Mutational analysis of a nanobody against a BetR N-terminal domain-containing protein

Target, the transcription regulator BetR N-terminal domain-containing protein of Boudabousia marimammalium: MGKINTLVTSRVNDWLESTGVRQVALGQSLGISQPQISRRLKGQISWTLGDVEKLAELGALSTPLIDEGDDE

Starting nanobody (the binder, numbered sequentially along its chain): QVQLVESGGRLVQTGGSLRLSCAASGDTSSILSVGWFRQAPGKEREFVAAIYIKVDLTYYADSVAGRFTISRDNAKNTVALQMNSLKPEDTAIYYCAAAEGNEGDYDYDYWGQGTQVTVSS

All structures and effects on binding were computed predictions, not measurements.

Mutant 1. The predicted consequence of S33A with V55L was greatly weakened binding. In the parent, CDR1 residue S33 had grazed target R22, and CDR2 residue V55 had rested against target W15 and T19. The mutant could not be placed reliably on the target. The longer leucine may have crowded that helix, but the two mutations were not separated.

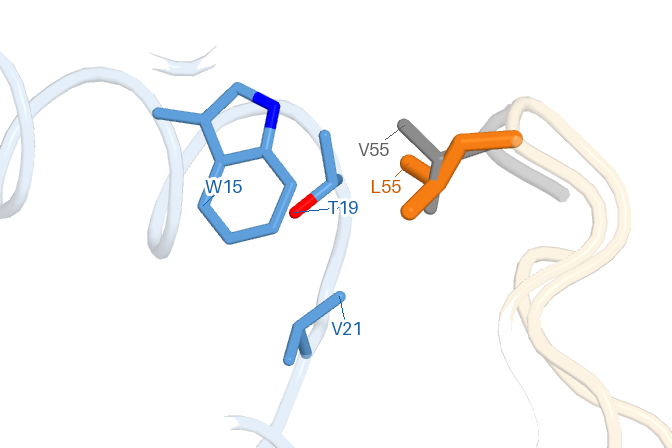
V55L beside target W15, T19 and V21, with the old side chain gray, the new one orange and target residues blue. Each close-up shows one of several predicted models, with close polar atoms joined by dashes; the discussion ignores those that don't recur across predictions.

Mutant 2. Relative to the parent, Y52S with G104L made a far poorer predicted binder, with no dependable binding mode. Y52 in CDR2 had covered target G20, V21, R22 and A25, a surface that serine is too small to span. G104 in CDR3 had hydrogen-bonded to target R22 through its backbone. Either mutation could have been responsible.

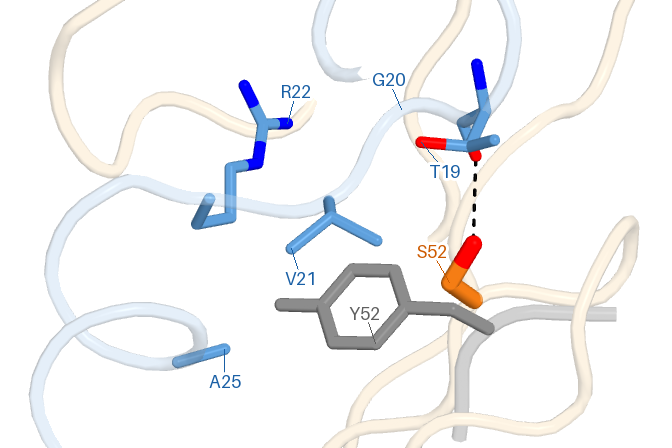
Y52S with target T19, G20, V21, R22 and A25.

Mutant 3. With G104Q in place, the binder was predicted to hold the target about as before. The backbone hydrogen bond to target R22 gave way to a glancing contact, and binder Y52 and D107 also lost interactions with that arginine. Binder L57 gained contact with target A25. Glycine thus appeared dispensable here, although the parent was retained.

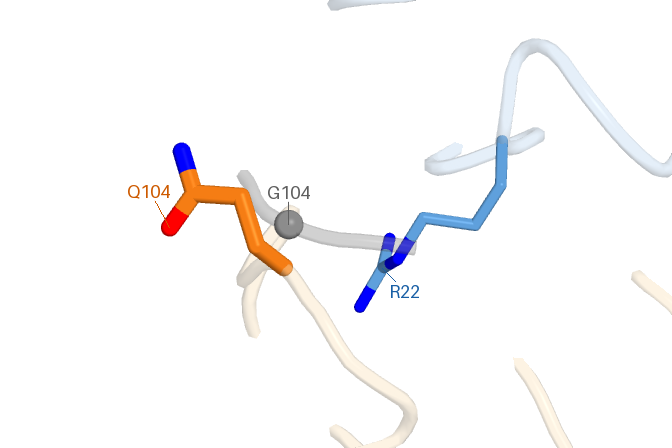
G104Q with target R22.

Mutant 4. D107I was likely neutral, and the parent was again kept. The CDR3 backbone at this position no longer hydrogen-bonded to target R22, and the isoleucine found no lasting partner. Binder Y106 left target V24, while L57 reached target A25. Neither the aspartate's charge nor its backbone bond seemed essential.

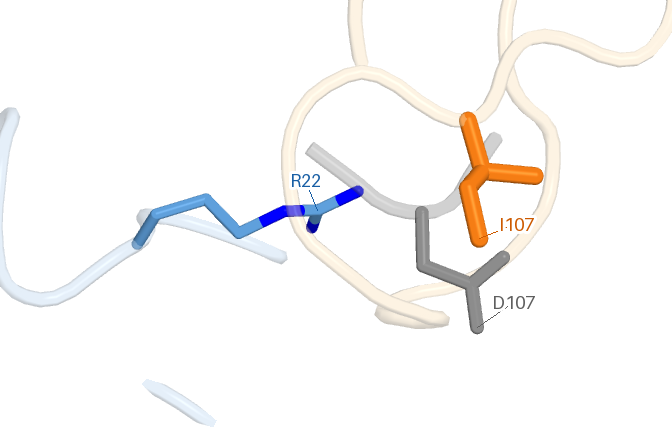
D107I with target R22.

Mutant 5. Carrying Y52F and L57S, the binder was probably much weaker than the parent, and its position on the target was uncertain. Phenylalanine kept the ring that had lain over target G20 to R22 but lacked the hydroxyl. Serine removed the CDR2 leucine that had met target L58. The loss of hydroxyl and of hydrophobic bulk could not be told apart.

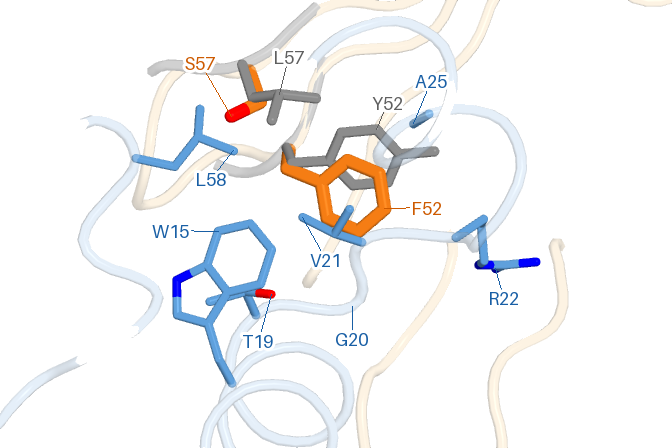
Y52F and L57S, overlaid on the parent's pose, with target W15, G20, V21, R22, A25 and L58.

Mutant 6. Y59E with E103Y resulted in stronger predicted binding, and this mutant became the parent. In CDR2, Y59 had lain against target V24, A25 and Q28; glutamate kept the first two contacts and added a salt bridge to target R22. CDR3 position 103 kept its backbone hydrogen bond to R22. The new charge pair plausibly outweighed the contacts that binder Y52, Y106 and D107 lost, though neither mutation was tested alone.

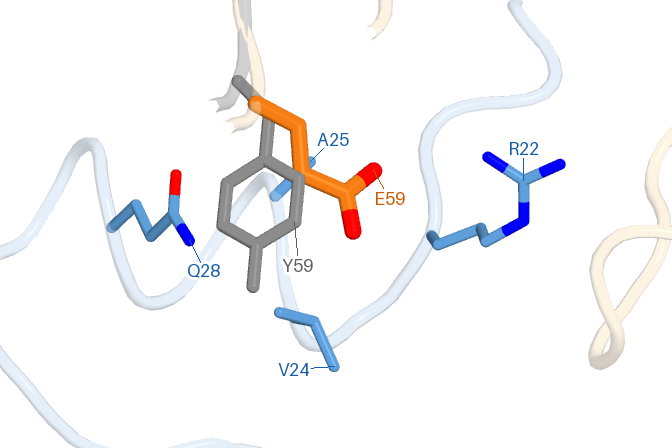
Y59E with target R22, V24, A25 and Q28.

Mutant 7. Compared with the new parent, Y108G gave a poorer predicted binder and was discarded. The CDR3 tyrosine had both leaned on target R22 and hydrogen-bonded to it, whereas glycine made no persistent contact. This suggested that a side chain able to engage the arginine was useful here.

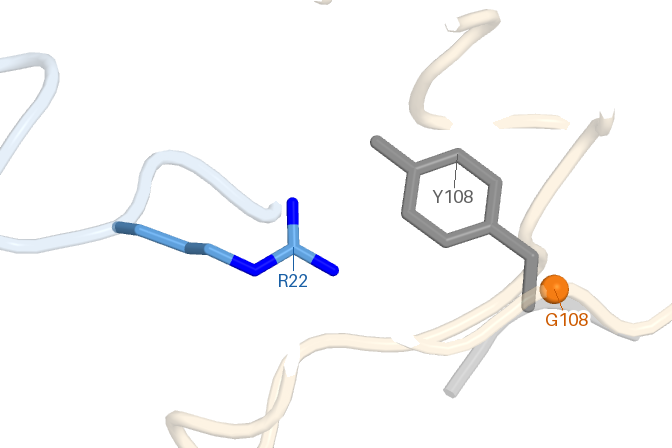
Y108G with target R22.

Mutant 8. Once Y108E was introduced, the binder was predicted to hold the target more tightly, and the mutation was carried forward. A salt bridge to target R22 replaced the tyrosine's hydrogen bond and packing, giving the arginine a second acidic partner alongside binder E59. Taken with the glycine result, this implied that engaging R22 mattered more than the ring itself, and that a complementary charge did it best.

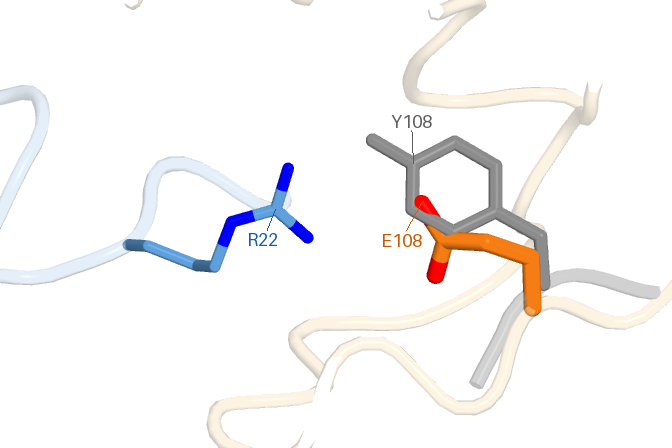
Y108E with target R22.

Mutant 9. L57Y with N102D was likely a major setback, leaving no well-defined complex. L57 had nestled against target V21, A25 and L58, where tyrosine may have been too bulky. N102 in CDR3 had touched target G20 and hydrogen-bonded to the backbone of V21, and aspartate lacks its amide donor. The individual contributions were unresolved.

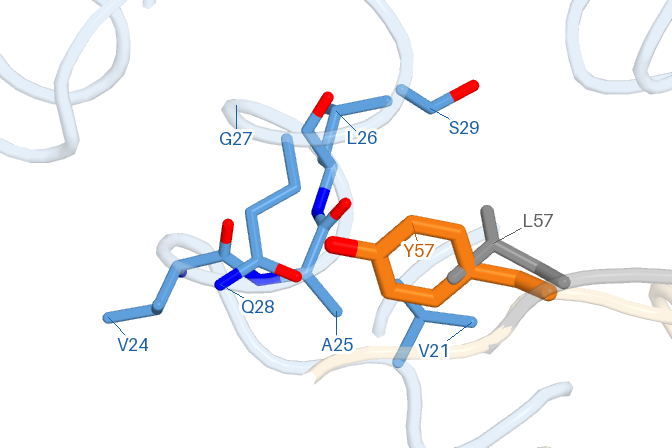
L57Y, overlaid on the parent's pose, with target V21, V24, A25, Q28 and S29.

Mutant 10. Bearing N102Q, the binder was probably weaker than the parent. Glutamine only brushed target L16, E17 and V21, losing the asparagine's contact with G20 and its hydrogen bond to the V21 backbone. Since the amide was conserved, the extra methylene presumably moved it out of register with the target loop.

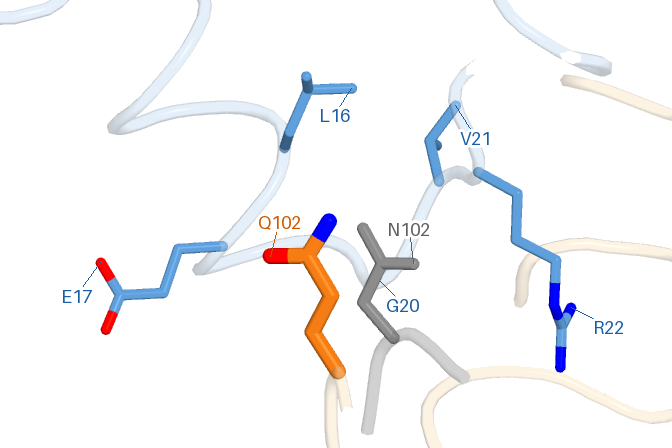
N102Q with target L16, E17, G20, V21 and R22.

Mutant 11. The modelled effect of L32H was sharply weakened binding. Histidine at this CDR1 position still met target T19 and G20, as leucine had, but binder N102 lost its hydrogen bond to the target V21 backbone. A more polar, rigid ring may have disturbed the fit, although the contacts did not fully explain so large a decline.

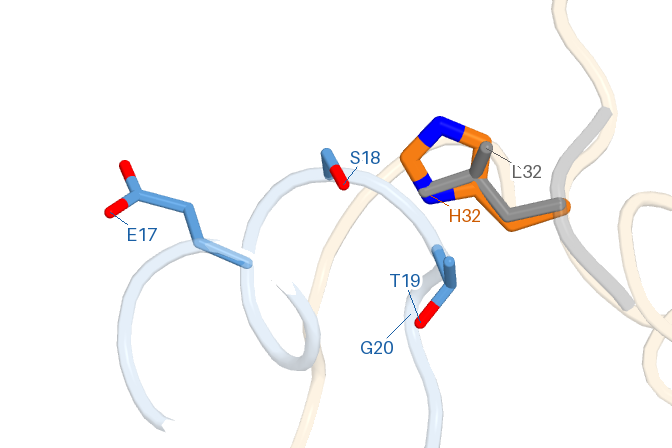
L32H with target E17, S18, T19 and G20.

Mutant 12. Relative to the parent, Y103H made a better predicted binder, and it became the new parent. Both residues hydrogen-bonded to target R22 through the backbone, and binder L57 lost its contact with target A25. These contacts did not account for the gain.

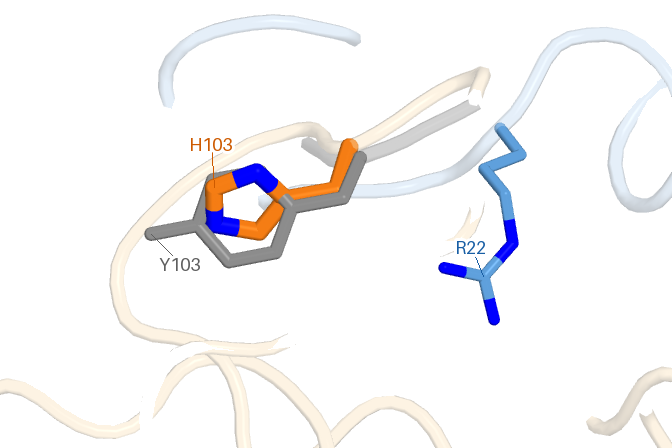
Y103H with target R22.

Mutant 13. With Y52K and H103F installed, the binder was expected to bind far more loosely, and no reliable arrangement emerged. In this parent, Y52 covered target G20, V21 and A25 and hydrogen-bonded to R22. Lysine removed the ring and could have repelled the arginine. Phenylalanine could in principle have kept the backbone bond from H103 to R22, but its effect was not isolated.

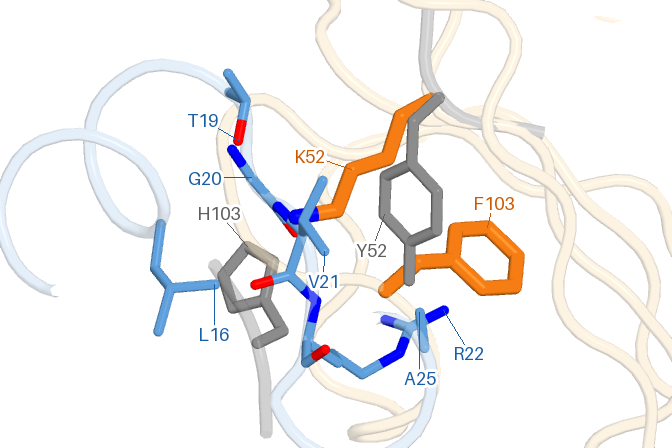
Y52K and H103F, overlaid on the parent's pose, with target G20, V21, R22 and A25.

Mutant 14. Y52L was likely a severe setback, as this single mutation left the binder without a settled position on the target. Leucine offered neither a flat ring for target G20, V21 and A25 nor a hydroxyl for R22. Hydrophobicity alone therefore seemed insufficient, and the loss of Y52 may also have contributed in the earlier double mutants that replaced it.

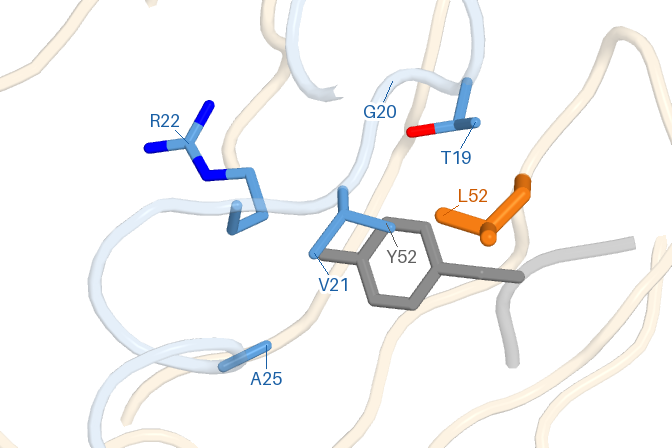
Y52L with target T19, G20, V21, R22 and A25.

Mutant 15. Carrying L32R and Y52N, the binder was probably far weaker than the parent and could not be docked with confidence. Arginine put a long, charged side chain where leucine had met target T19 and G20. Asparagine could form hydrogen bonds but lacked the tyrosine's reach and surface. Both positions had already proved sensitive to single mutations, so either change might have sufficed.

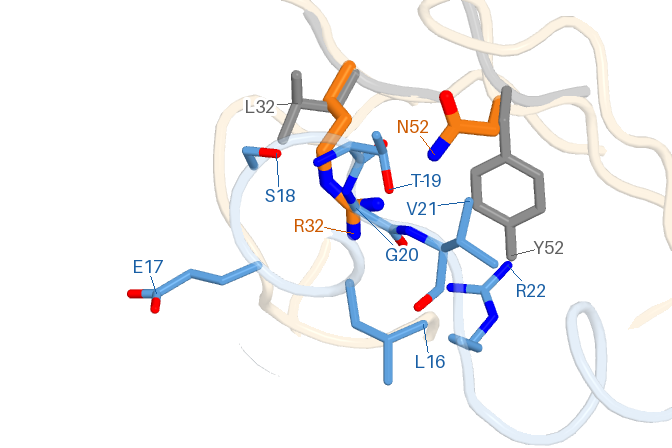
Y52N and L32R, overlaid on the parent's pose, with target S18, T19, G20, V21 and R22.

Mutant 16. E59M led to much weaker predicted binding. Methionine kept contact with target V24 and A25 and added Q28, but could not form the salt bridge to R22. Binder Y52 also lost its hydrogen bond to R22, and L57 left target L58. A new hydrogen bond from binder K54 to the target S18 backbone did not compensate, suggesting that charge mattered more than additional packing at position 59.

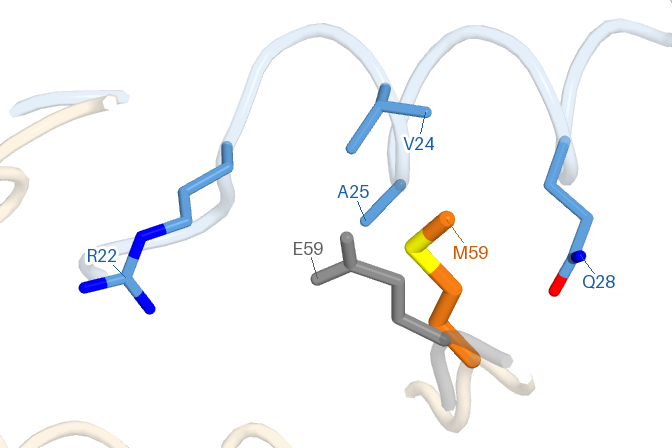
E59M with target R22, V24, A25 and Q28.

The best design was mutant 12, which differed from the start by Y59E, E103H and Y108E. It had a confidently modelled interface and was predicted to bind far better than the starting nanobody.

Final sequence: QVQLVESGGRLVQTGGSLRLSCAASGDTSSILSVGWFRQAPGKEREFVAAIYIKVDLTEYADSVAGRFTISRDNAKNTVALQMNSLKPEDTAIYYCAAAEGNHGDYDEDYWGQGTQVTVSS

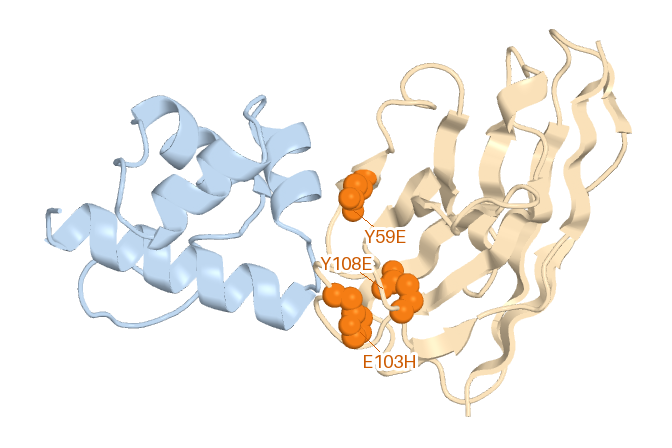
The final complex, with the target pale blue, the binder pale orange and side chains that differ from the start as orange spheres.

Overall, the predictions favored a binder organized around target R22, with salt bridges from glutamates at 59 and 108 and hydrogen bonds from Y52 and the backbone at 103. Histidine was preferred over tyrosine at 103, for unclear reasons. The adjoining target G20 and V21 were best served by the ring of Y52 and the short amide of N102, which bonded to the target L16 and V21 backbone. Aliphatic residues flanked this core: binder L32 against target T19 and G20, V55 against W15 and T19, and L57 against W15, V21 and L58. The last two were changed only in double mutants, so their requirements were less certain.

Binder positions 104 and 107 each tolerated a substitution in the starting design. The predictions argued against replacing Y52, lengthening N102, putting histidine at 32, removing the side chain at 108, or trading the charge of E59 for hydrophobic contact.